A single tryptophan stands out on this helical face of the bacterial regulatory protein RecX. It shares the site with a methionine and several leucines and isoleucines, interspersed with charged side chains. The binder facing it is a 66-residue minibinder that makes contact mainly through its second and third helices.

RecX sequence: MRAPAWKRLVDQLTDEGYESPYLDRLRRRLDVYQAQRELEKEILQEMAAALGRAEEKVLVALLELELLGRRVDRLEAEGAEELAEAVLRFNAKRREARQRLWELVIHREALGFRNHRILEEFYPIPPPRRPRA

Starting binder: MTVKELLEEAEKRLREIKDKENEPYQEVRKFFESVLELYGDGGSEEILKRAARYILVLLRRAKERE

Predicted complex (target, then binder):
């Protein structure tokens, strides 16, 4: 919503100290317009912040998945008994990462984005792991 | 769907949430009330539709935690 065309006149007369019930009424209307613009801004900021949080959750999940993958690699090399558990934790985190990516797509669709192919490039999810494959 | 229809659906789903004391529900309800205020003030249809659809996504996530 753009400011009314008469706002500049009202601001000028207010700065000059002009007093009029007509000026008072127009100032009250400006207050309403400003409150509407502030509320629209707050609503848009909330949606943008929530989109950012959804992206952060994807990145955190991918980082955790990378760490779990390195742990699986180490346990495979050592022939460690804990390998089966590590593979299960990796695959569970992988499912979480896919869920976070799906939620990111939903937030993007709600904001009007239609093409999500770029997300495969920015947020590649590695394949599931198999113990001692 | 119209803005009114989307907001009515959001209100219905808010009422269906069982755990109204958790923080995610309270956050969604506050946001929904802000969107209702903008709707009553005659805010942009495009912004209102985006916000209403976004609320429906949030309510689905809140429901999934139950």
């Amino acid at each position: 919503m753009r400011a009314p065309a008469w706002k500049r006149l009202v601001d000028q007369l207010t700065d000059e100290g002009y007093e009029s019930p007509y000026l008072d009424r127009l100032r009250r209307r400006l207050d309403v317009y400003q409150a509407q613009r502030e509320l629209e801004k707050e609503i848009l900021q909330e949606m943008a912040a929530a989109l950012g949080r959804a992206e952060e959750k994807v990145l955190v999940a991918l980082l955790e998945l990378e760490l779990l993958g390195r742990r699986v690699d180490r346990l495979e090399a050592e022939g460690a008994e804990e390998l089966a558990e590590a593979v299960l934790r990796f695959n569970a985190k992988r499912r979480e990462a896919r869920q976070r990516l799906w939620e990111l797509v939903i937030h993007r669709e709600a904001l009007g984005f239609r093409n999500h192919r770029i997300l495969e490039e920015f947020y590649p999810i590695p394949p599931p792991r198999r113990p001692r494959a | 769907m119209t803005v009114k229809e989307l907001l009515e659906e959001a209100e219905k789903r808010l009422r269906e949430i069982k755990d109204k004391e958790n923080e995610p529900y309270q956050e969604v309800r506050k946001f929904f009330e802000s969107v209702l205020e903008l709707y009553g003030d005659g805010g942009s249809e495009e912004i209102l539709k985006r916000a209403a659809r976004y609320i429906l996504v949030l309510l689905r996530r809140a429901k999934e935690r139950e």

All structures and binding outcomes here are computed predictions, and none has been measured. Each variant is compared with its parent, the best design so far, and a change is carried forward only if it improves on that parent.

## Phenylalanine 31 to tryptophan

Phe31, on the binder's second helix, rests against Ile43, Glu46 and Met47 of RecX. Predicted affinity for the tryptophan variant goes down. It has no reliable docked position, perhaps because the space that holds a single ring cannot take a double one.

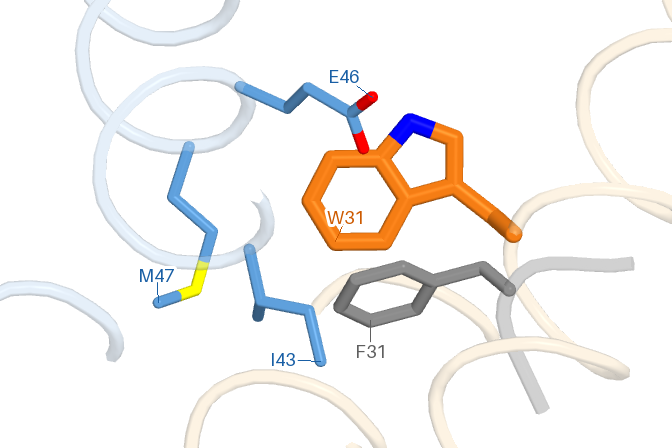
Phenylalanine 31 to tryptophan, with the old side chain in gray, the new one in orange, and RecX's Ile43, Glu46 and Met47 in blue. Each close-up shows one of several predicted models, with close polar atoms joined by dashes; a bond that most other predictions lack is treated as absent in the text.

## Alanine 51 to leucine

Ala51, on the binder's third helix, touches the target's Met47. Leucine here makes a worse binder in the prediction. The complex no longer settles into a clear arrangement, which suggests there is little room beyond alanine's methyl group.

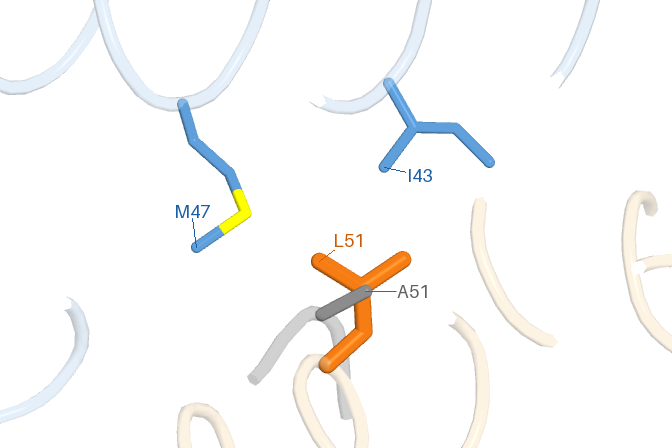
Alanine 51 to leucine, beside RecX's Ile43 and Met47.

## Arginine 61 to isoleucine

The binder's Arg61, on the third helix, forms a salt bridge with the target's Glu103 but also lies near its positively charged Lys57 and Arg100. Of the parent and the isoleucine variant, the better predicted binder is the parent. The variant's placement is uncertain, and losing the salt bridge may cost more than relieving the repulsion saves.

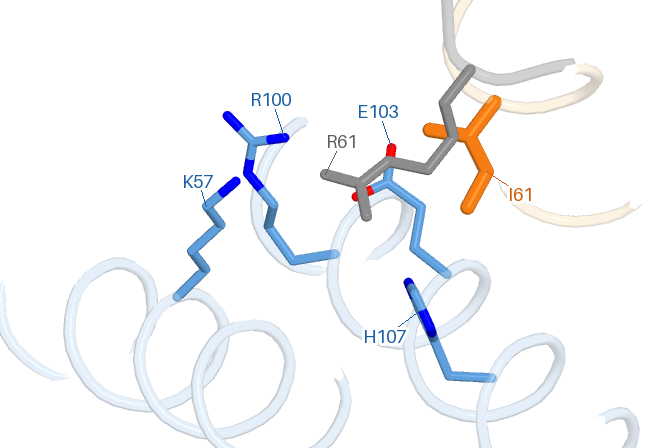
Arginine 61 to isoleucine, with RecX's Lys57, Arg100, Glu103 and His107.

## Aspartate 41 to leucine

At the end of the binder's second helix, Asp41 leans on the target's Gln36 and makes a backbone hydrogen bond to it. Modelled affinity after the change to leucine stands far above that of the parent.

Leucine keeps both interactions and also reaches the target's Ala35. The gain could come from that packing, or from removing a negative charge near the stretch of RecX that carries Glu40. This variant becomes the parent.

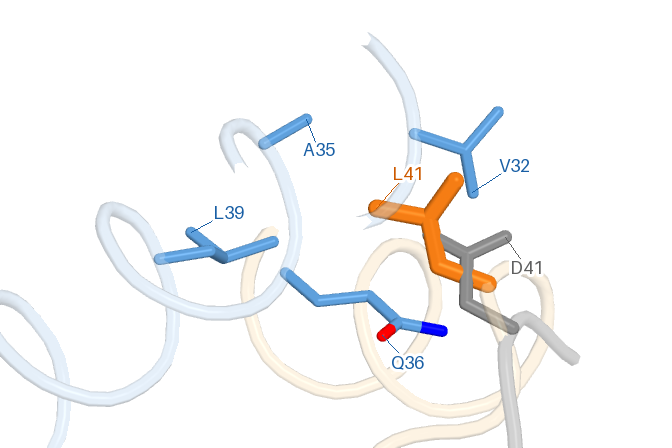
Aspartate 41 to leucine, with RecX's Val32, Ala35, Gln36 and Leu39.

## Leucine 38 to valine

One turn back along the binder's helix, Leu38 nestles among the target's Leu39, Glu40 and Ile43. Valine is predicted to be a strongly affinity-reducing change. No dependable binding mode remains. Valine is shorter and less suited to helices, so it probably cannot fill the same space despite being nonpolar.

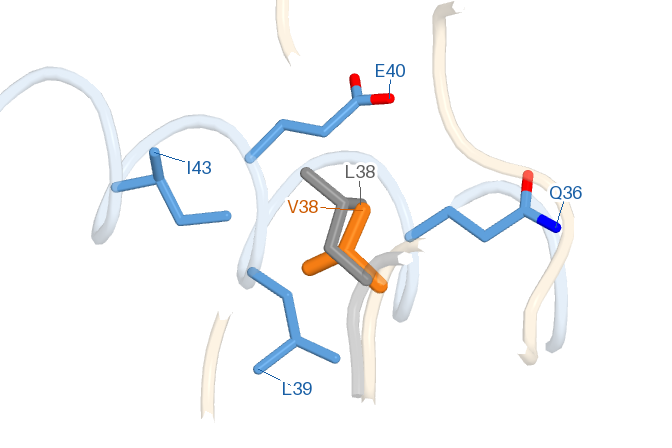
Leucine 38 to valine, with RecX's Gln36, Leu39, Glu40 and Ile43.

## Phenylalanine 31 to aspartate

The binder's Phe31 ring lies across the target's Ile43, Glu46 and Met47. When you put aspartate in its place, expected affinity falls sharply. The variant cannot be placed with confidence, plausibly because it gives up the ring's packing and brings a negative charge toward Glu46. Together with the tryptophan variant, this suggests that both size and nonpolar character matter here.

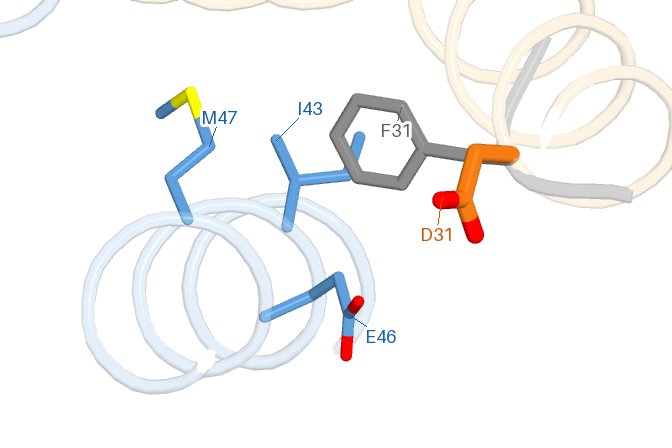
Phenylalanine 31 to aspartate, laid onto the parent's pose beside RecX's Ile43, Glu46 and Met47.

## Isoleucine 47 to arginine

Early in the binder's third helix, Ile47 sits against the target's Glu40 and Leu44. Predicted affinity for the arginine variant drops a long way. Arginine forms a salt bridge with Glu40, but the packing against Leu44 disappears. The new charge pair is apparently a poor trade for a snug nonpolar contact.

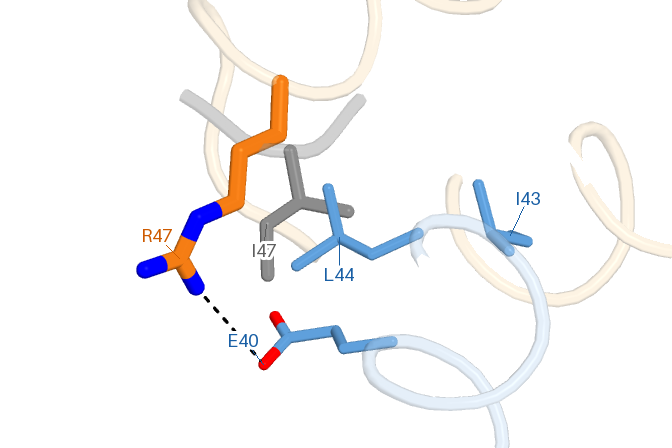
Isoleucine 47 to arginine, with RecX's Glu40, Ile43 and Leu44.

## Arginine 53 to methionine

Arg53, on the binder's third helix, only grazes the target's Ala110. With methionine, the computed result is a worse binder. The new side chain finds no lasting partner, and the binder's Val35 loses contact with the target's Ile43. A small shift in seating is possible, but the local contacts do not explain the loss.

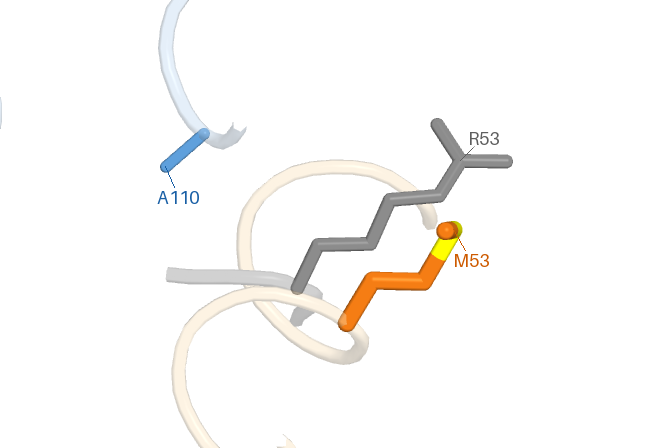
Arginine 53 to methionine, near RecX's Ala110.

## Valine 57 to glutamate

A turn further along, the binder's Val57 meets the target's Ile106. Between the parent and the glutamate variant, the prediction favors the parent. Glutamate still touches Ile106, so the likely cost is holding a charged group against a nonpolar surface, partly away from water.

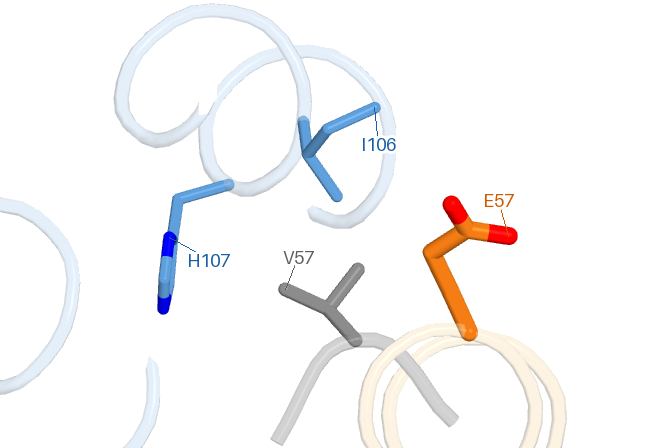
Valine 57 to glutamate, with RecX's Ile106 and His107.

## Proline 24 to asparagine

Pro24, near the start of the binder's second helix, has no consistent contact with RecX. Computed affinity after the change to asparagine stands above that of the parent.

Asparagine only brushes the target's Lys57 and Glu103, but contacts move elsewhere. The binder's Tyr54 and Val57 pick up the target's Leu111 and Ala110, respectively, while the binder's Val35 leaves the target's Ile43. Replacing a rigid proline may let the helices seat differently. Asn24 joins Leu41 in the parent.

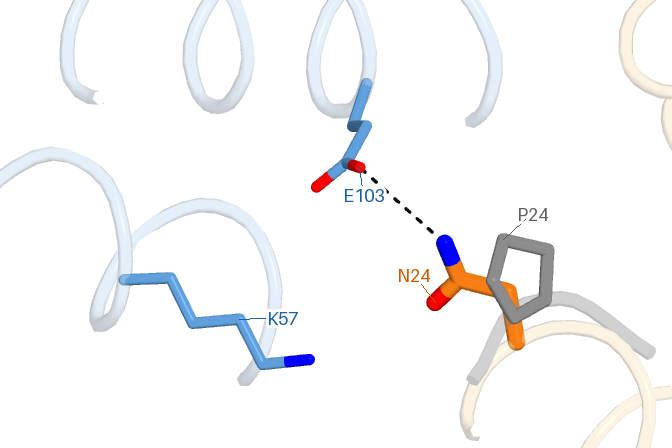
Proline 24 to asparagine, with the old binder laid onto the new pose near RecX's Lys57 and Glu103.

## Leucine 58 to asparagine

Leu58, on the binder's third helix, covers the target's His107 and Ala110. Asparagine is an affinity-reducing change in the modelled complex. It keeps only a glancing contact with His107. The binder's Tyr54 and Val57 also lose their newly gained contacts, with Tyr54 meeting the target's Ala50 instead. Leucine's nonpolar bulk seems to help hold this helix in place.

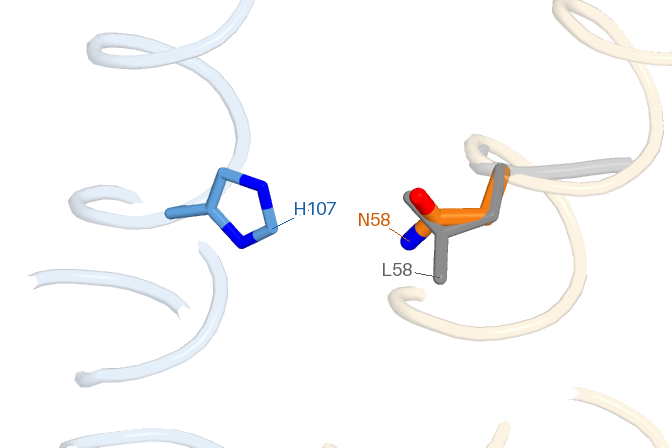
Leucine 58 to asparagine, with the old binder laid onto the new pose beside RecX's His107.

## Arginine 61 to methionine

In the current parent, Arg61 lies along the target's Ile106 and pairs with its Glu109. When you put methionine here, predicted affinity falls. Methionine touches the target's Glu103 and Ile106 but cannot form a salt bridge, and the binder's Tyr54 slips off the target's Leu111. Both nonpolar replacements at position 61 fare worse, which points to a role for the positive charge.

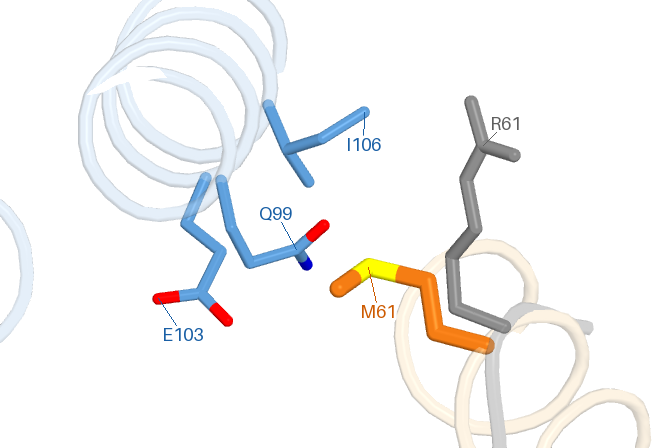
Arginine 61 to methionine, with the old binder laid onto the new pose beside RecX's Gln99, Glu103 and Ile106.

## Alanine 62 to leucine

Ala62, late in the binder's third helix, makes no sustained contact with the target. Of the parent and the leucine variant, the better predicted binder is the variant, by a wide margin.

Leucine reaches Trp102, the site's tryptophan, and covering that broad ring probably supplies much of the gain. Elsewhere, the binder's Glu23 gains a salt bridge to the target's Arg100, and the binder's Asn24 settles against the target's Glu103. One possible cost is that the binder's Glu27 approaches the like-charged Glu46 of RecX. Leu62 is carried forward.

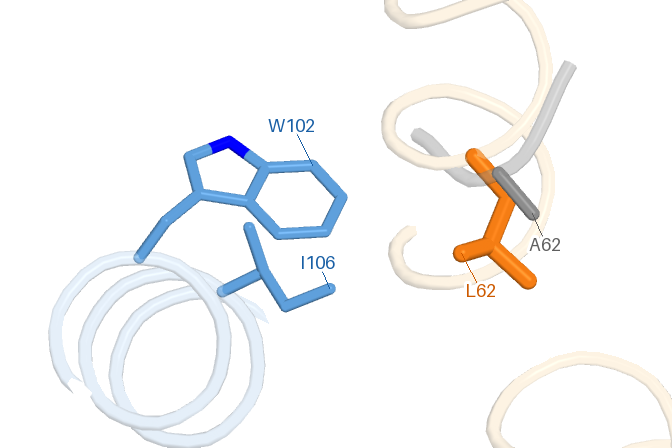
Alanine 62 to leucine, with RecX's Trp102 and Ile106.

## Leucine 41 to lysine

The binder's Leu41 contacts the target's Ala35 and Gln36, with a backbone hydrogen bond to the latter. Expected affinity after the change to lysine is about level with that of the parent.

Lysine merely skims the target's Gln36 and Leu39, so leucine's packing looks dispensable in this parent. The earlier gain may therefore owe more to removing aspartate than to adding leucine. The parent keeps Leu41.

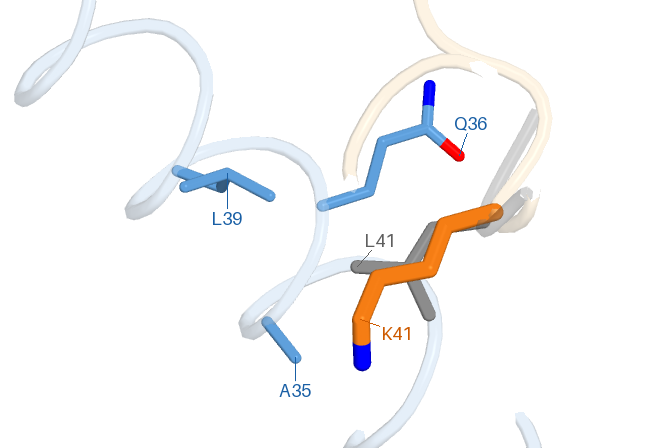
Leucine 41 to lysine, with RecX's Ala35, Gln36 and Leu39.

## Isoleucine 47 to valine

The binder's Ile47 still rests on the target's Glu40 and Leu44. Valine is predicted to be a roughly affinity-neutral change. It preserves both contacts, and the binder's Ser44 gains a hydrogen bond to Glu40. Given the arginine result, what seems to matter is a compact nonpolar side chain, with one carbon to spare. Ile47 stays.

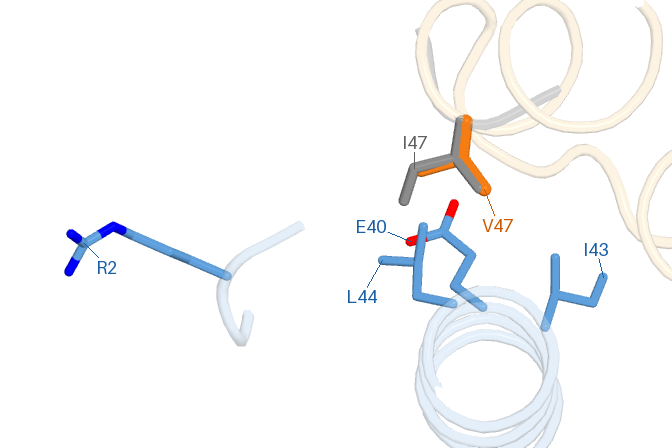
Isoleucine 47 to valine, with RecX's Arg2, Glu40, Ile43 and Leu44.

## Tyrosine 54 to glutamine

From the middle of the binder's third helix, Tyr54 spans the target's Met47, Ala110 and Leu111. When you swap in glutamine, modelled affinity falls steeply. No well-defined complex emerges. A flexible polar side chain is probably unable to replace a ring that bridges nonpolar residues on two target helices.

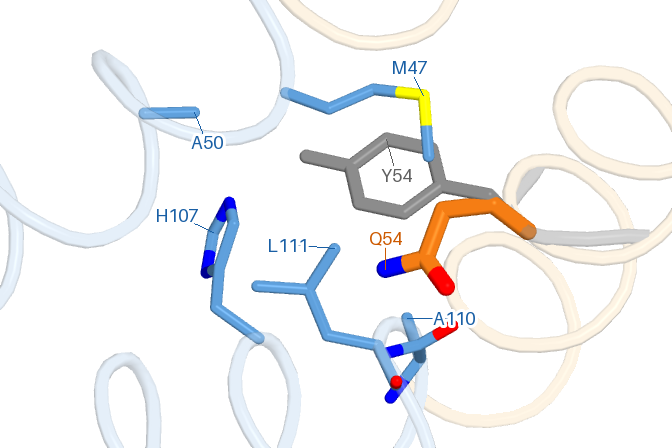
Tyrosine 54 to glutamine, laid onto the parent's pose with RecX's Met47, Ala50, His107, Ala110 and Leu111.

## Asparagine 24 to tyrosine

The binder's Asn24 now touches the target's Glu103 and hydrogen bonds to it. Predicted affinity for the tyrosine variant goes far down.

Tyrosine keeps that bond and adds contact with the target's His107. However, the binder's Glu27 loses its hydrogen bond to His107 while also moving away from the target's Glu46, and the binder's Leu62 comes off the target's Trp102. The bulky ring may gain its local contact by displacing more valuable ones.

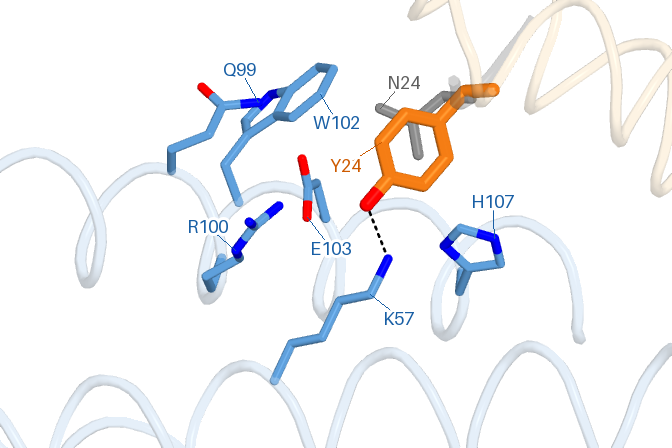
Asparagine 24 to tyrosine, with RecX's Lys57, Gln99, Arg100, Trp102, Glu103 and His107.

## What RecX asks of a binder

The best design combines aspartate 41 to leucine, proline 24 to asparagine and alanine 62 to leucine. It is predicted to bind far better than the start, with a confidently modelled interface.

Its sequence: MTVKELLEEAEKRLREIKDKENENYQEVRKFFESVLELYGLGGSEEILKRAARYILVLLRRLKERE

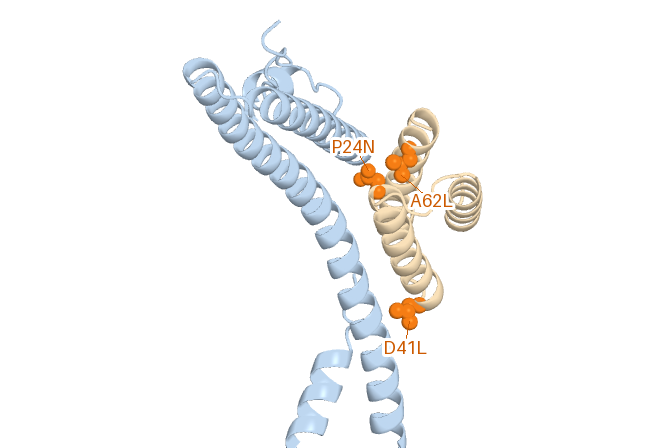
The whole final complex, with RecX in pale blue, the binder in pale orange and the side chains that differ from the start as orange spheres.

The predictions favor a closely fitted nonpolar center. The binder's Phe31, Leu38 and Ile47 cover the RecX helix running from Leu39 to Met47, and valine serves about as well at binder position 47. The binder's Tyr54 bridges to the other target helix, where its neighbors Val57 and Leu58 continue the packing. Binder position 51 favors alanine over leucine, whereas position 62 benefits from a leucine long enough to reach the target's Trp102.

Around the binder's rim, the predictions favor asparagine at 24 facing the target's Glu103, arginine at 61 paired with a target glutamate, and arginine at 53 for reasons that remain unclear. Position 41 accepts leucine or lysine. The things to avoid in the binder are aspartate at 41, extra bulk at 24, 31 or 51, a shorter side chain at 38, and charged or strongly polar replacements at 31, 47, 54, 57 or 58, even when one offers a new salt bridge.